# Mutations in a minibinder against a Streptomyces AMP-binding enzyme domain

A cysteine lies at the heart of this site, on a target strand that pairs with a binder strand, backbone to backbone. The target is an AMP-binding enzyme C-terminal domain-containing protein from Streptomyces, possibly a single domain of it.

Target sequence: MAVIGLPDADRGELVCAVAEQPPGARELTLDALTSHLRAEGLSVHKLPERLEVVDALPRGKTLRKVLKYKLRERYSGTVK

Starting minibinder, 88 residues: SRYVDYVIRFDPKKGIYIAEAFLYDEKGNFIEEVVKFTIDLGISKKEFLKNPVKIAAKAIVANMRAVEEELGDGYFPGFIILQYDDNN

Predicted starting complex, target first:
Amino acid sequence: MAVIGLPDADRGELVCAVAEQPPGARELTLDALTSHLRAEGLSVHKLPERLEVVDALPRGKTLRKVLKYKLRERYSGTVK
Amino acid sequence: SRYVDYVIRFDPKKGIYIAEAFLYDEKGNFIEEVVKFTIDLGISKKEFLKNPVKIAAKAIVANMRAVEEELGDGYFPGFIILQYDDNN
Repeated sequence: MAVIGLPDADRGELVCAVAEQPPGARELTLDALTSHLRAEGLSVHKLPERLEVVDALPRGKTLRKVLKYKLRERYSGTVK
Repeated sequence: SRYVDYVIRFDPKKGIYIAEAFLYDEKGNFIEEVVKFTIDLGISKKEFLKNPVKIAAKAIVANMRAVEEELGDGYFPGFIILQYDDNN
């Protein structure tokens, strides 16, 4: 099993990015996202430490609470 | 600590992408019915899709700065959500 870096909860900030995969072949990576965020001046401790790319965000129609609950359920434990 | 979820999404009524921020307490309860730190990006879906990661990053940082200016530094980022609404 590959070594997996665990989120570092000791800093008190656990930033997780969740993105829909756009149709087509564009690849989104954590490195690409964080490079752009740093270029815009975001401090290192606010950078996302995880990126989850999904085909579609969970169905919750337009209710933000339902969508976020499903994301927490799926990506469990470290973003609260 | 309280936190903020940041969302980039297409607003079909306006025909543009927007950046939103949502406030939560440390237990995950929604504090407010959408404190609207909405930033209209002023770009069409076609223009957004030409360089979505760069545009989203710019909007996210602008939205984070707006939250810090209005509410101070007591909120940390939670989720950053890039939402596509293809074929709406």

All structures and binding effects described here are computed predictions, not laboratory measurements. Each candidate carries the binder mutations in its heading and is compared with the parent, the best design so far. Mutations are kept only where stated.

## Proline 77 to valine

Binder Pro77, in the loop before the pairing strand, rests on target Val15 and Lys46. With valine, the candidate comes out behind in the prediction. Val77 only grazes target Val15, suggesting that proline's rigid ring fits this turn better.

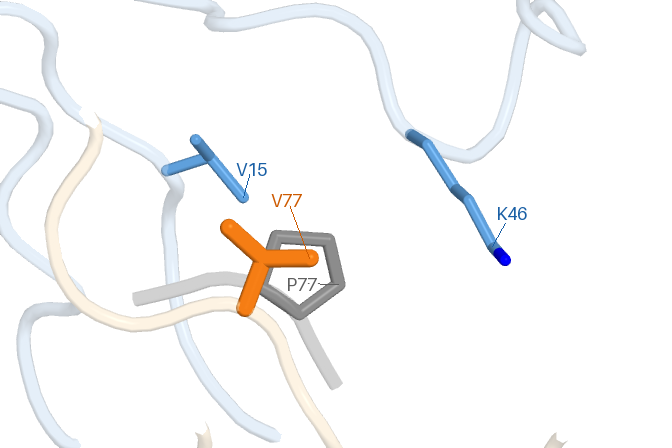
Proline 77 to valine, with the old side chain gray, the new one orange, and target Val15 and Lys46 blue. In every panel, a dashed line is a polar contact in that particular model; the description keeps to bonds found in a majority of the models.

## Tyrosine 24 to glutamine and lysine 50 to glutamine

Binder Tyr24 lies against target Lys68, while binder Lys50 has no lasting contact. The prediction puts this pair behind. Gln24 hydrogen-bonds to Lys68, but the binder shifts and its Tyr84 loses a backbone bond to target Glu20. Either mutation could be responsible.

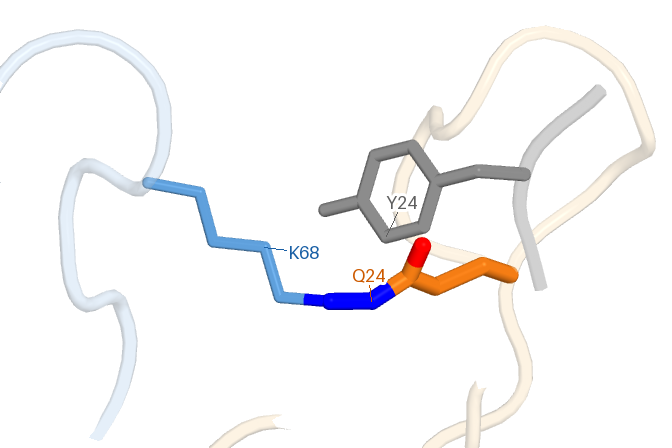
Tyrosine 24 to glutamine, beside target Lys68.

## Alanine 57 to glutamine and isoleucine 81 to asparagine

Ala57 on the binder helix meets target His36 and Leu37, and Ile81 on the binder's pairing strand meets target Leu57. This candidate comes out far behind, with no reliable predicted placement. Polar amides probably suit these largely nonpolar contacts poorly, though their effects cannot be separated.

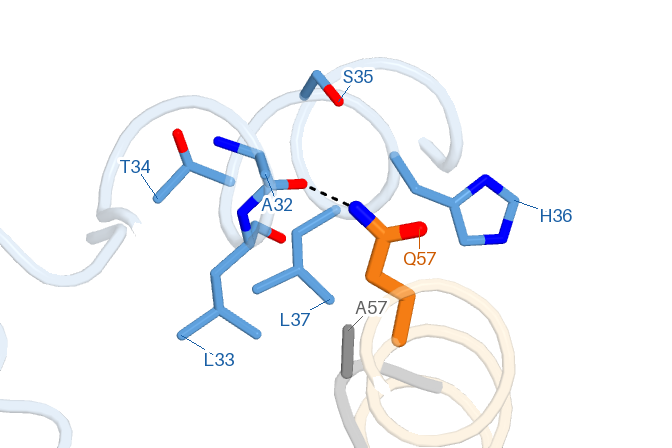
Alanine 57 to glutamine, with target Ala32 through Leu37.

## Lysine 50 to arginine

Binder Lys50 sits on the helix without engaging the target. Arginine comes out level in the prediction. It keeps the positive charge and likewise finds no regular partner.

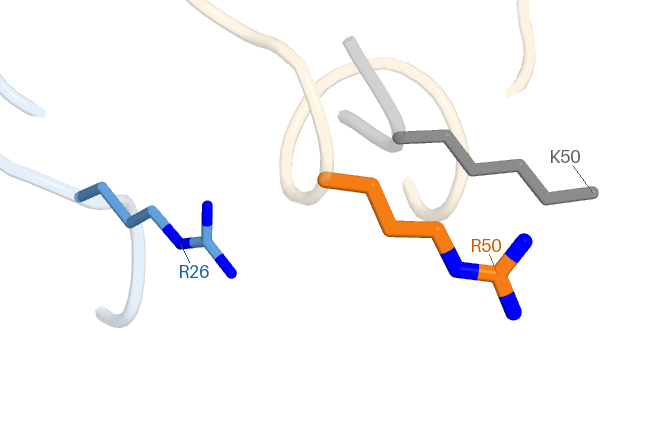
Lysine 50 to arginine, with target Arg26.

## Aspartate 11 to leucine and valine 53 to isoleucine

Binder Asp11 makes no persistent contact, whereas helix residue Val53 touches target Leu28, Leu33 and His36. The candidate comes out ahead in the prediction and becomes the parent. Ile53 trades target Leu33 for Ala32, and binder Phe76 reaches target Val15. The larger side chain may fill the hydrophobic patch better, although Leu11, still off the interface, could contribute indirectly.

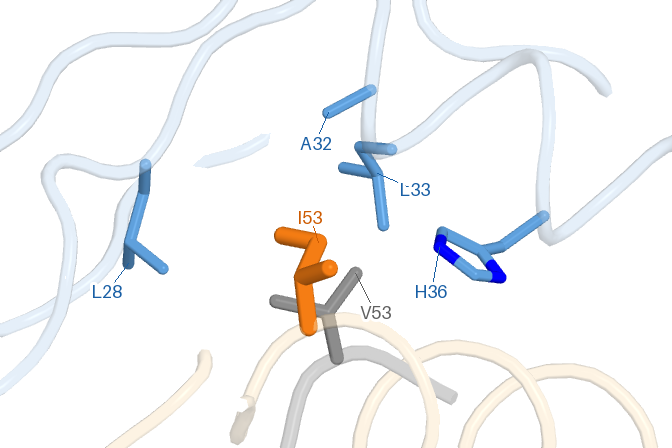
Valine 53 to isoleucine, among target Leu28, Ala32, Leu33 and His36.

## Glutamine 83 to tryptophan

Gln83, late in the binder's pairing strand, touches target Leu57. The prediction shows little change. Tryptophan adds target Glu20 and Arg59, but binder Tyr24, Ile53 and Phe76 lose contacts, perhaps cancelling the gain.

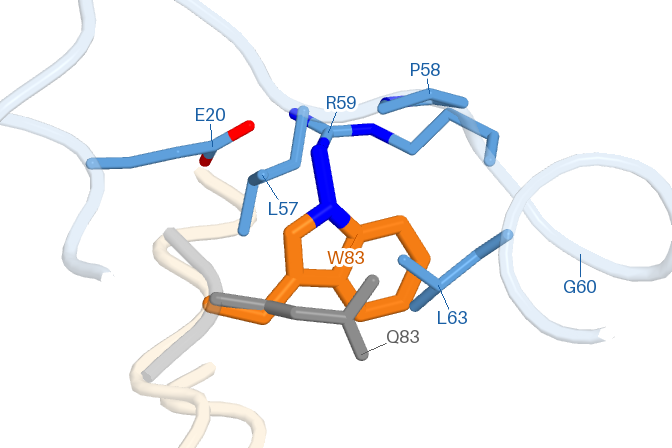
Glutamine 83 to tryptophan, near target Glu20, Leu57 and Arg59.

## Isoleucine 80 to leucine and glutamine 83 to glutamate

Binder Ile80 covers target Val15 and Ala17 and shares backbone hydrogen bonds with target Cys16 and Val18; Gln83 touches target Leu57. The pair falls far behind in the prediction. The binder strand moves to target Met1, Ala2 and Val3, while Glu83 forms a salt bridge with target Arg59. Losing isoleucine's strand-favoring branched shape may disturb the pairing, but the new charge could too.

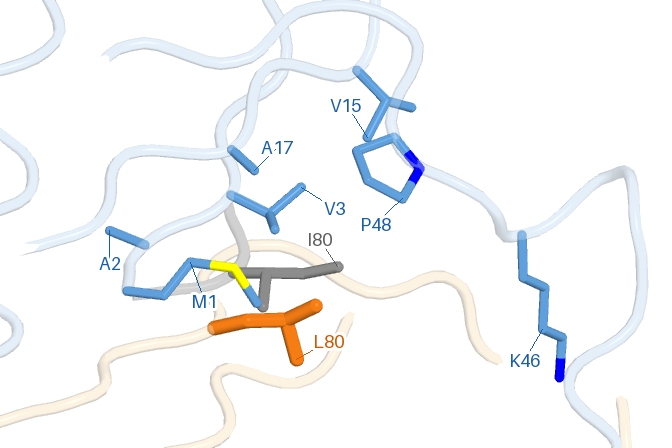
Isoleucine 80 to leucine, with target Met1, Ala2, Val3, Val15 and Ala17.

## Lysine 58 to tyrosine and glutamine 83 to asparagine

Binder Lys58 forms a salt bridge with target Glu40, and Gln83 lies on target Leu57. Candidate and parent come out about even. Tyr58 touches Glu40 without the charge pairing, Asn83 turns to target Arg59, and binder Ile81 gains target Leu63, so gains and losses may balance.

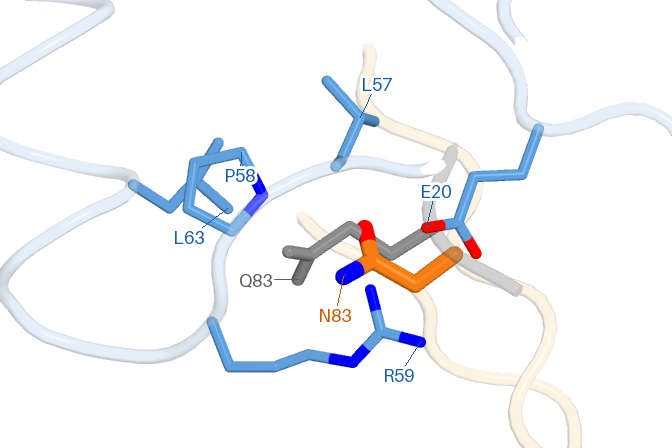
Glutamine 83 to asparagine, near target Leu57, Arg59 and Leu63.

## Proline 52 to tyrosine

Pro52, early in the binder helix, touches target Ala25. Tyrosine comes out ahead in the prediction and is carried forward. Its ring lies across target Pro22, Ala25 and Leu28, and its hydroxyl bonds to the backbone of target Glu20. Fuller coverage of this loop probably explains the gain. Elsewhere, binder Asp73 pairs with target Lys46, and binder Tyr75 bonds to the backbone of target Glu13.

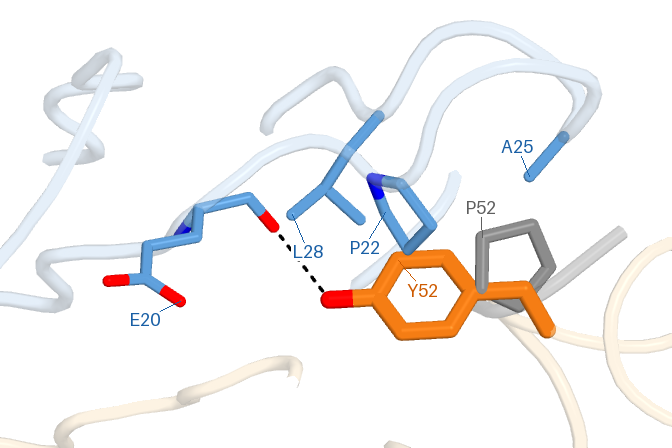
Proline 52 to tyrosine, with target Glu20, Pro22, Ala25 and Leu28.

## Phenylalanine 22 to tyrosine and tyrosine 24 to glutamine

On the binder's second strand, Phe22 meets target Arg64, and Tyr24 meets target Lys68 and Leu71. The predicted result is roughly a tie. Tyr22 keeps its partner and Gln24 disengages, but binder Asn29 now hydrogen-bonds to target Lys68, possibly compensating.

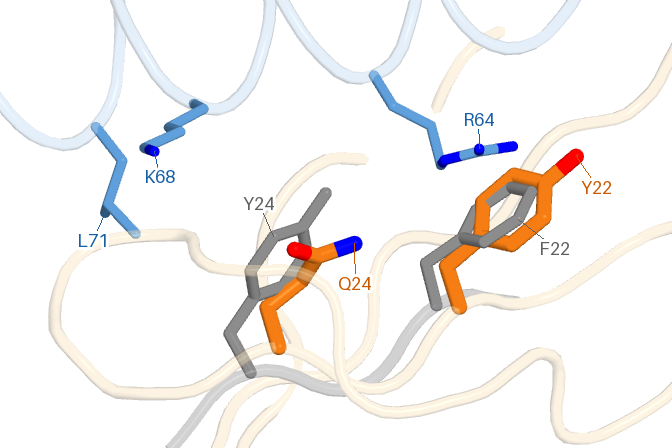
Phenylalanine 22 to tyrosine and tyrosine 24 to glutamine, with target Arg64, Lys68 and Leu71.

## Valine 61 to tyrosine and arginine 65 to histidine

Along the binder helix, Val61 touches target Glu40 and Arg65 bonds to the backbone of target Gly41. This candidate comes out level. Tyr61 spreads over target Glu40, Gly41 and Leu42, which may offset the loss of contact at His65.

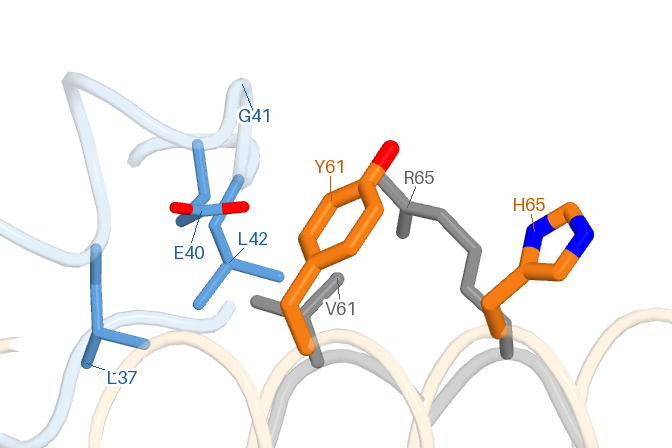
Valine 61 to tyrosine and arginine 65 to histidine, with target Glu40, Gly41 and Leu42.

## Glutamate 26 to aspartate and tyrosine 52 to lysine

Binder Glu26 lies in a loop off the interface, while Tyr52 covers target Pro22, Ala25 and Leu28 and bonds to target Glu20. The prediction places the candidate far behind. Lys52 exchanges all this for a hydrogen bond to target Gln21. Since Asp26 remains unengaged, the lost ring is the likelier cause.

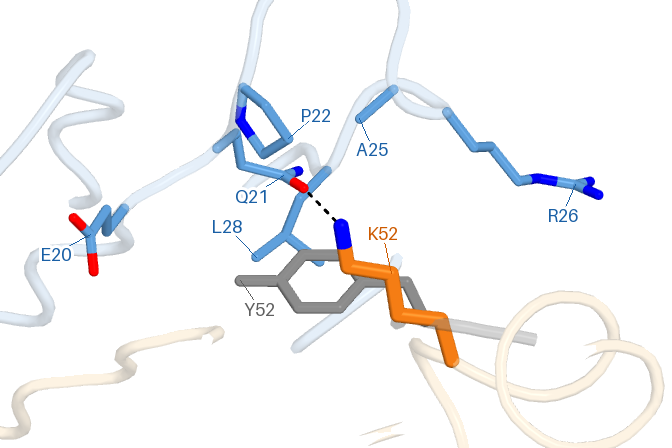
Tyrosine 52 to lysine, with target Glu20, Gln21, Pro22, Ala25 and Leu28.

## Lysine 58 to tyrosine

In this parent, binder Lys58 rests against target Glu40. Tyrosine alone comes out behind in the prediction. It still touches Glu40, so local contacts offer little explanation. The lost charge may matter, but the tie alongside Asn83 on an earlier parent suggests that the cost depends on context.

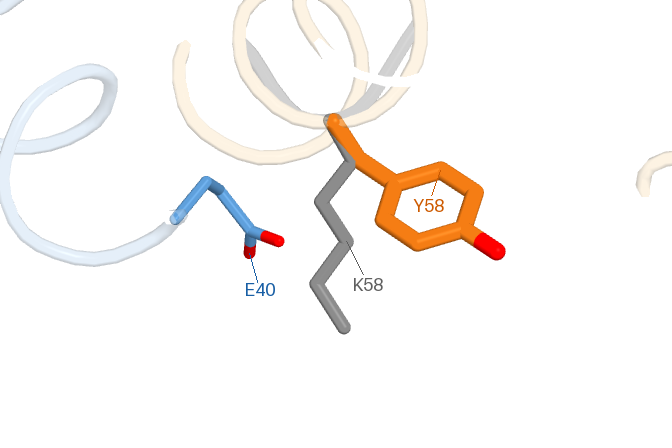
Lysine 58 to tyrosine, beside target Glu40.

## Phenylalanine 79 to asparagine and glutamine 83 to lysine

Binder Phe79 sits between the target's strand (Cys16, Val18) and helix (Leu67, Lys70, Leu71, Arg74). Gln83 touches target Glu20 and Arg59 and bonds to the backbone of target Pro58. Together the mutations come out behind. Asn79 retains only Leu71, and Lys83 lies along target Leu57, Arg59 and Leu63 without that bond. Both the emptied pocket and a positive charge beside arginine are plausible costs.

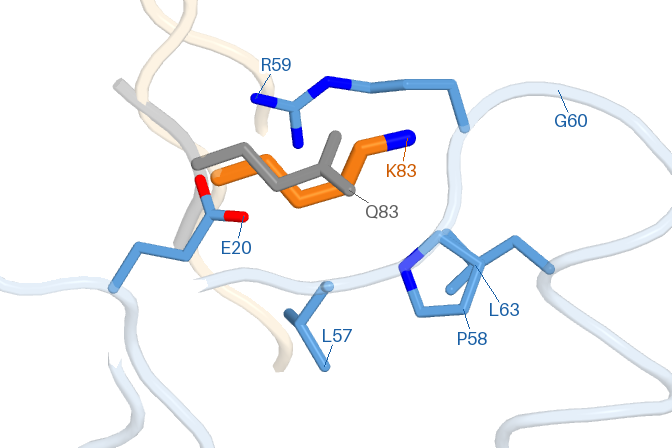
Glutamine 83 to lysine, near target Leu57, Pro58, Arg59 and Leu63.

## Arginine 9 to glutamine and tyrosine 52 to histidine

Binder Arg9 sits near the similarly charged target Arg59, and Tyr52 covers the target loop around Pro22. The prediction scarcely separates candidate from parent. Gln9 removes the charge conflict, while His52 keeps target Pro22 and Ala25 and bonds to the backbone of target Arg26. Another ring may therefore serve, unless Gln9 masks a loss.

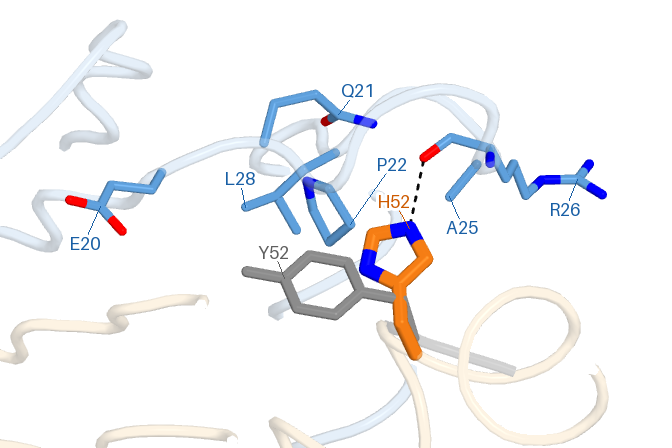
Tyrosine 52 to histidine, with target Pro22, Ala25 and Arg26.

## Glutamate 68 to alanine

Glu68 on the binder helix forms a salt bridge with target Lys46. Alanine comes out even in the prediction. That bridge disappears, as does the one from binder Asp73, so neither seems essential.

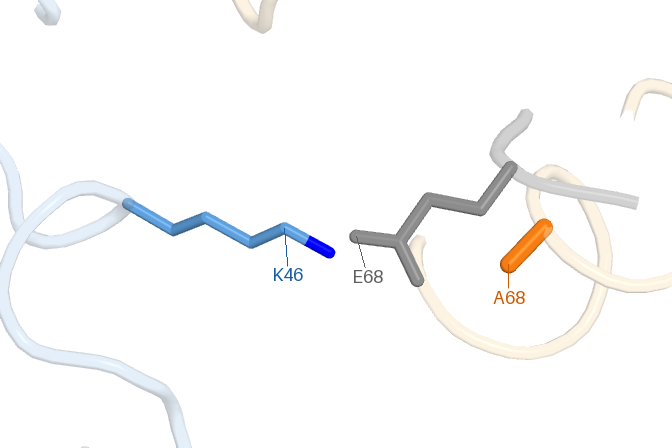
Glutamate 68 to alanine, beside target Lys46.

## Isoleucine 60 to phenylalanine and isoleucine 81 to phenylalanine

Binder Ile60 touches target Leu37, and Ile81 nestles among target Val18, Leu63 and Leu67. This pair ends up behind in the prediction. Phe60 adds target Leu42 and Phe81 adds target Leu57, but binder Tyr52 loses target Leu28. The extra bulk may strain an already close fit.

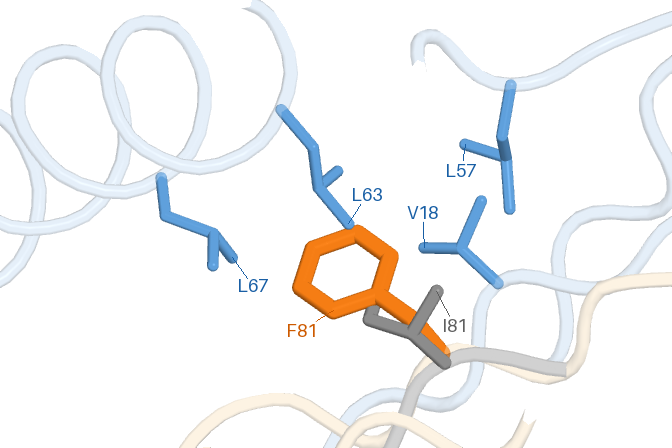
Isoleucine 81 to phenylalanine, among target Val18, Leu57, Leu63 and Leu67.

## Isoleucine 53 to threonine and glycine 78 to glutamate

Binder Ile53 touches target Arg26, Leu28, Ala32 and His36, while Gly78 pairs with the backbone of target Leu14 and Cys16. The candidate comes out behind. Glu78 gains salt bridges to target Lys68 and Arg72, but the binder shifts and the Leu14 bond is lost. Disturbed pairing, or polar Thr53 on a hydrophobic patch, could outweigh the new bridges.

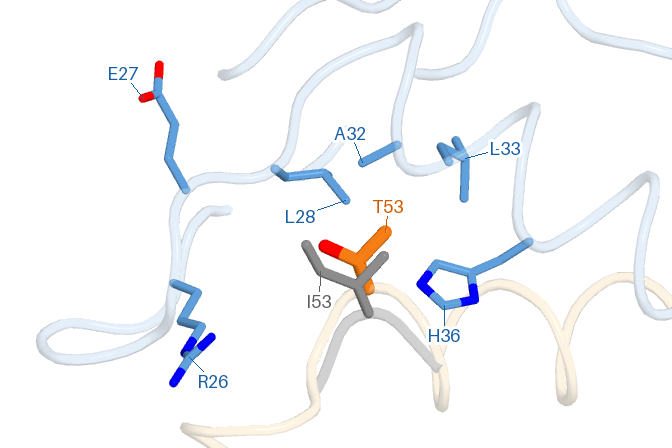
Isoleucine 53 to threonine, among target Leu28, Ala32, Leu33 and His36.

## Alanine 57 to methionine and glutamine 83 to lysine

Binder Ala57 fits against target His36 and Leu37, and Gln83 engages target Glu20, Pro58 and Arg59. In the prediction, this candidate lands behind. Met57 leaves Leu37 and extends to target Leu28, Ala32 and Leu33, Lys83 makes only glancing contact, and binder Tyr52 loses its hydrogen bond. Crowding between the helices is possible, though Lys83 may also be responsible.

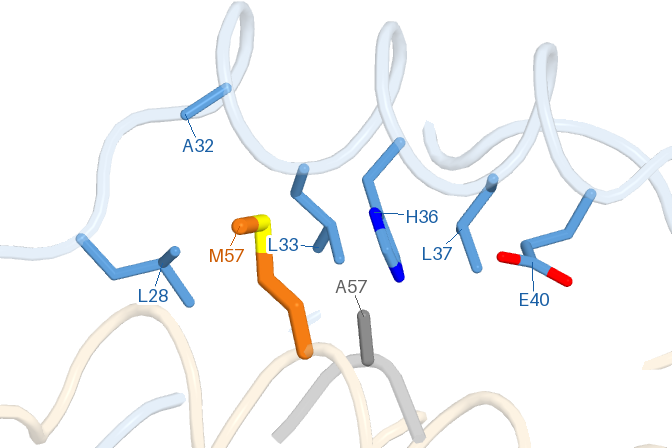
Alanine 57 to methionine, with target Leu28, Ala32, Leu33, His36 and Leu37.

## The final design and what the target favors

The best design combines aspartate 11 to leucine, proline 52 to tyrosine and valine 53 to isoleucine. It comes out far ahead of the start in the prediction, with a confidently modelled interface.

Final sequence: SRYVDYVIRFLPKKGIYIAEAFLYDEKGNFIEEVVKFTIDLGISKKEFLKNYIKIAAKAIVANMRAVEEELGDGYFPGFIILQYDDNN

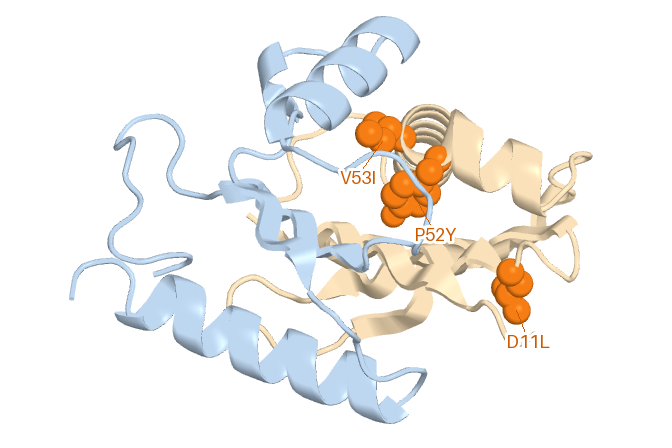
The final complex, with the target pale blue, the binder pale orange and side chains that differ from the start as orange spheres.

The predictions favor a binder strand, Gly78 to Tyr84, paired with target Leu14 to Glu20. It carries an aromatic ring at position 79, isoleucines at 80 and 81, and a neutral residue of adaptable size at 83. On the binder helix, they favor a hydrogen-bonding ring at 52, a branched hydrophobic residue at 53, probably a small one at 57, and lysine at 58 facing target Glu40. Binder positions 50 and 68 appear tolerant.

The predictions disfavor valine in place of binder Pro77. On the less certain evidence of paired mutations, they also argue against lysine at 52 or 83, polar residues at 53, 57, 79 or 81, leucine at 80, and added bulk at 60, 78 or 81. New salt bridges do not appear to repay a disturbed strand pairing.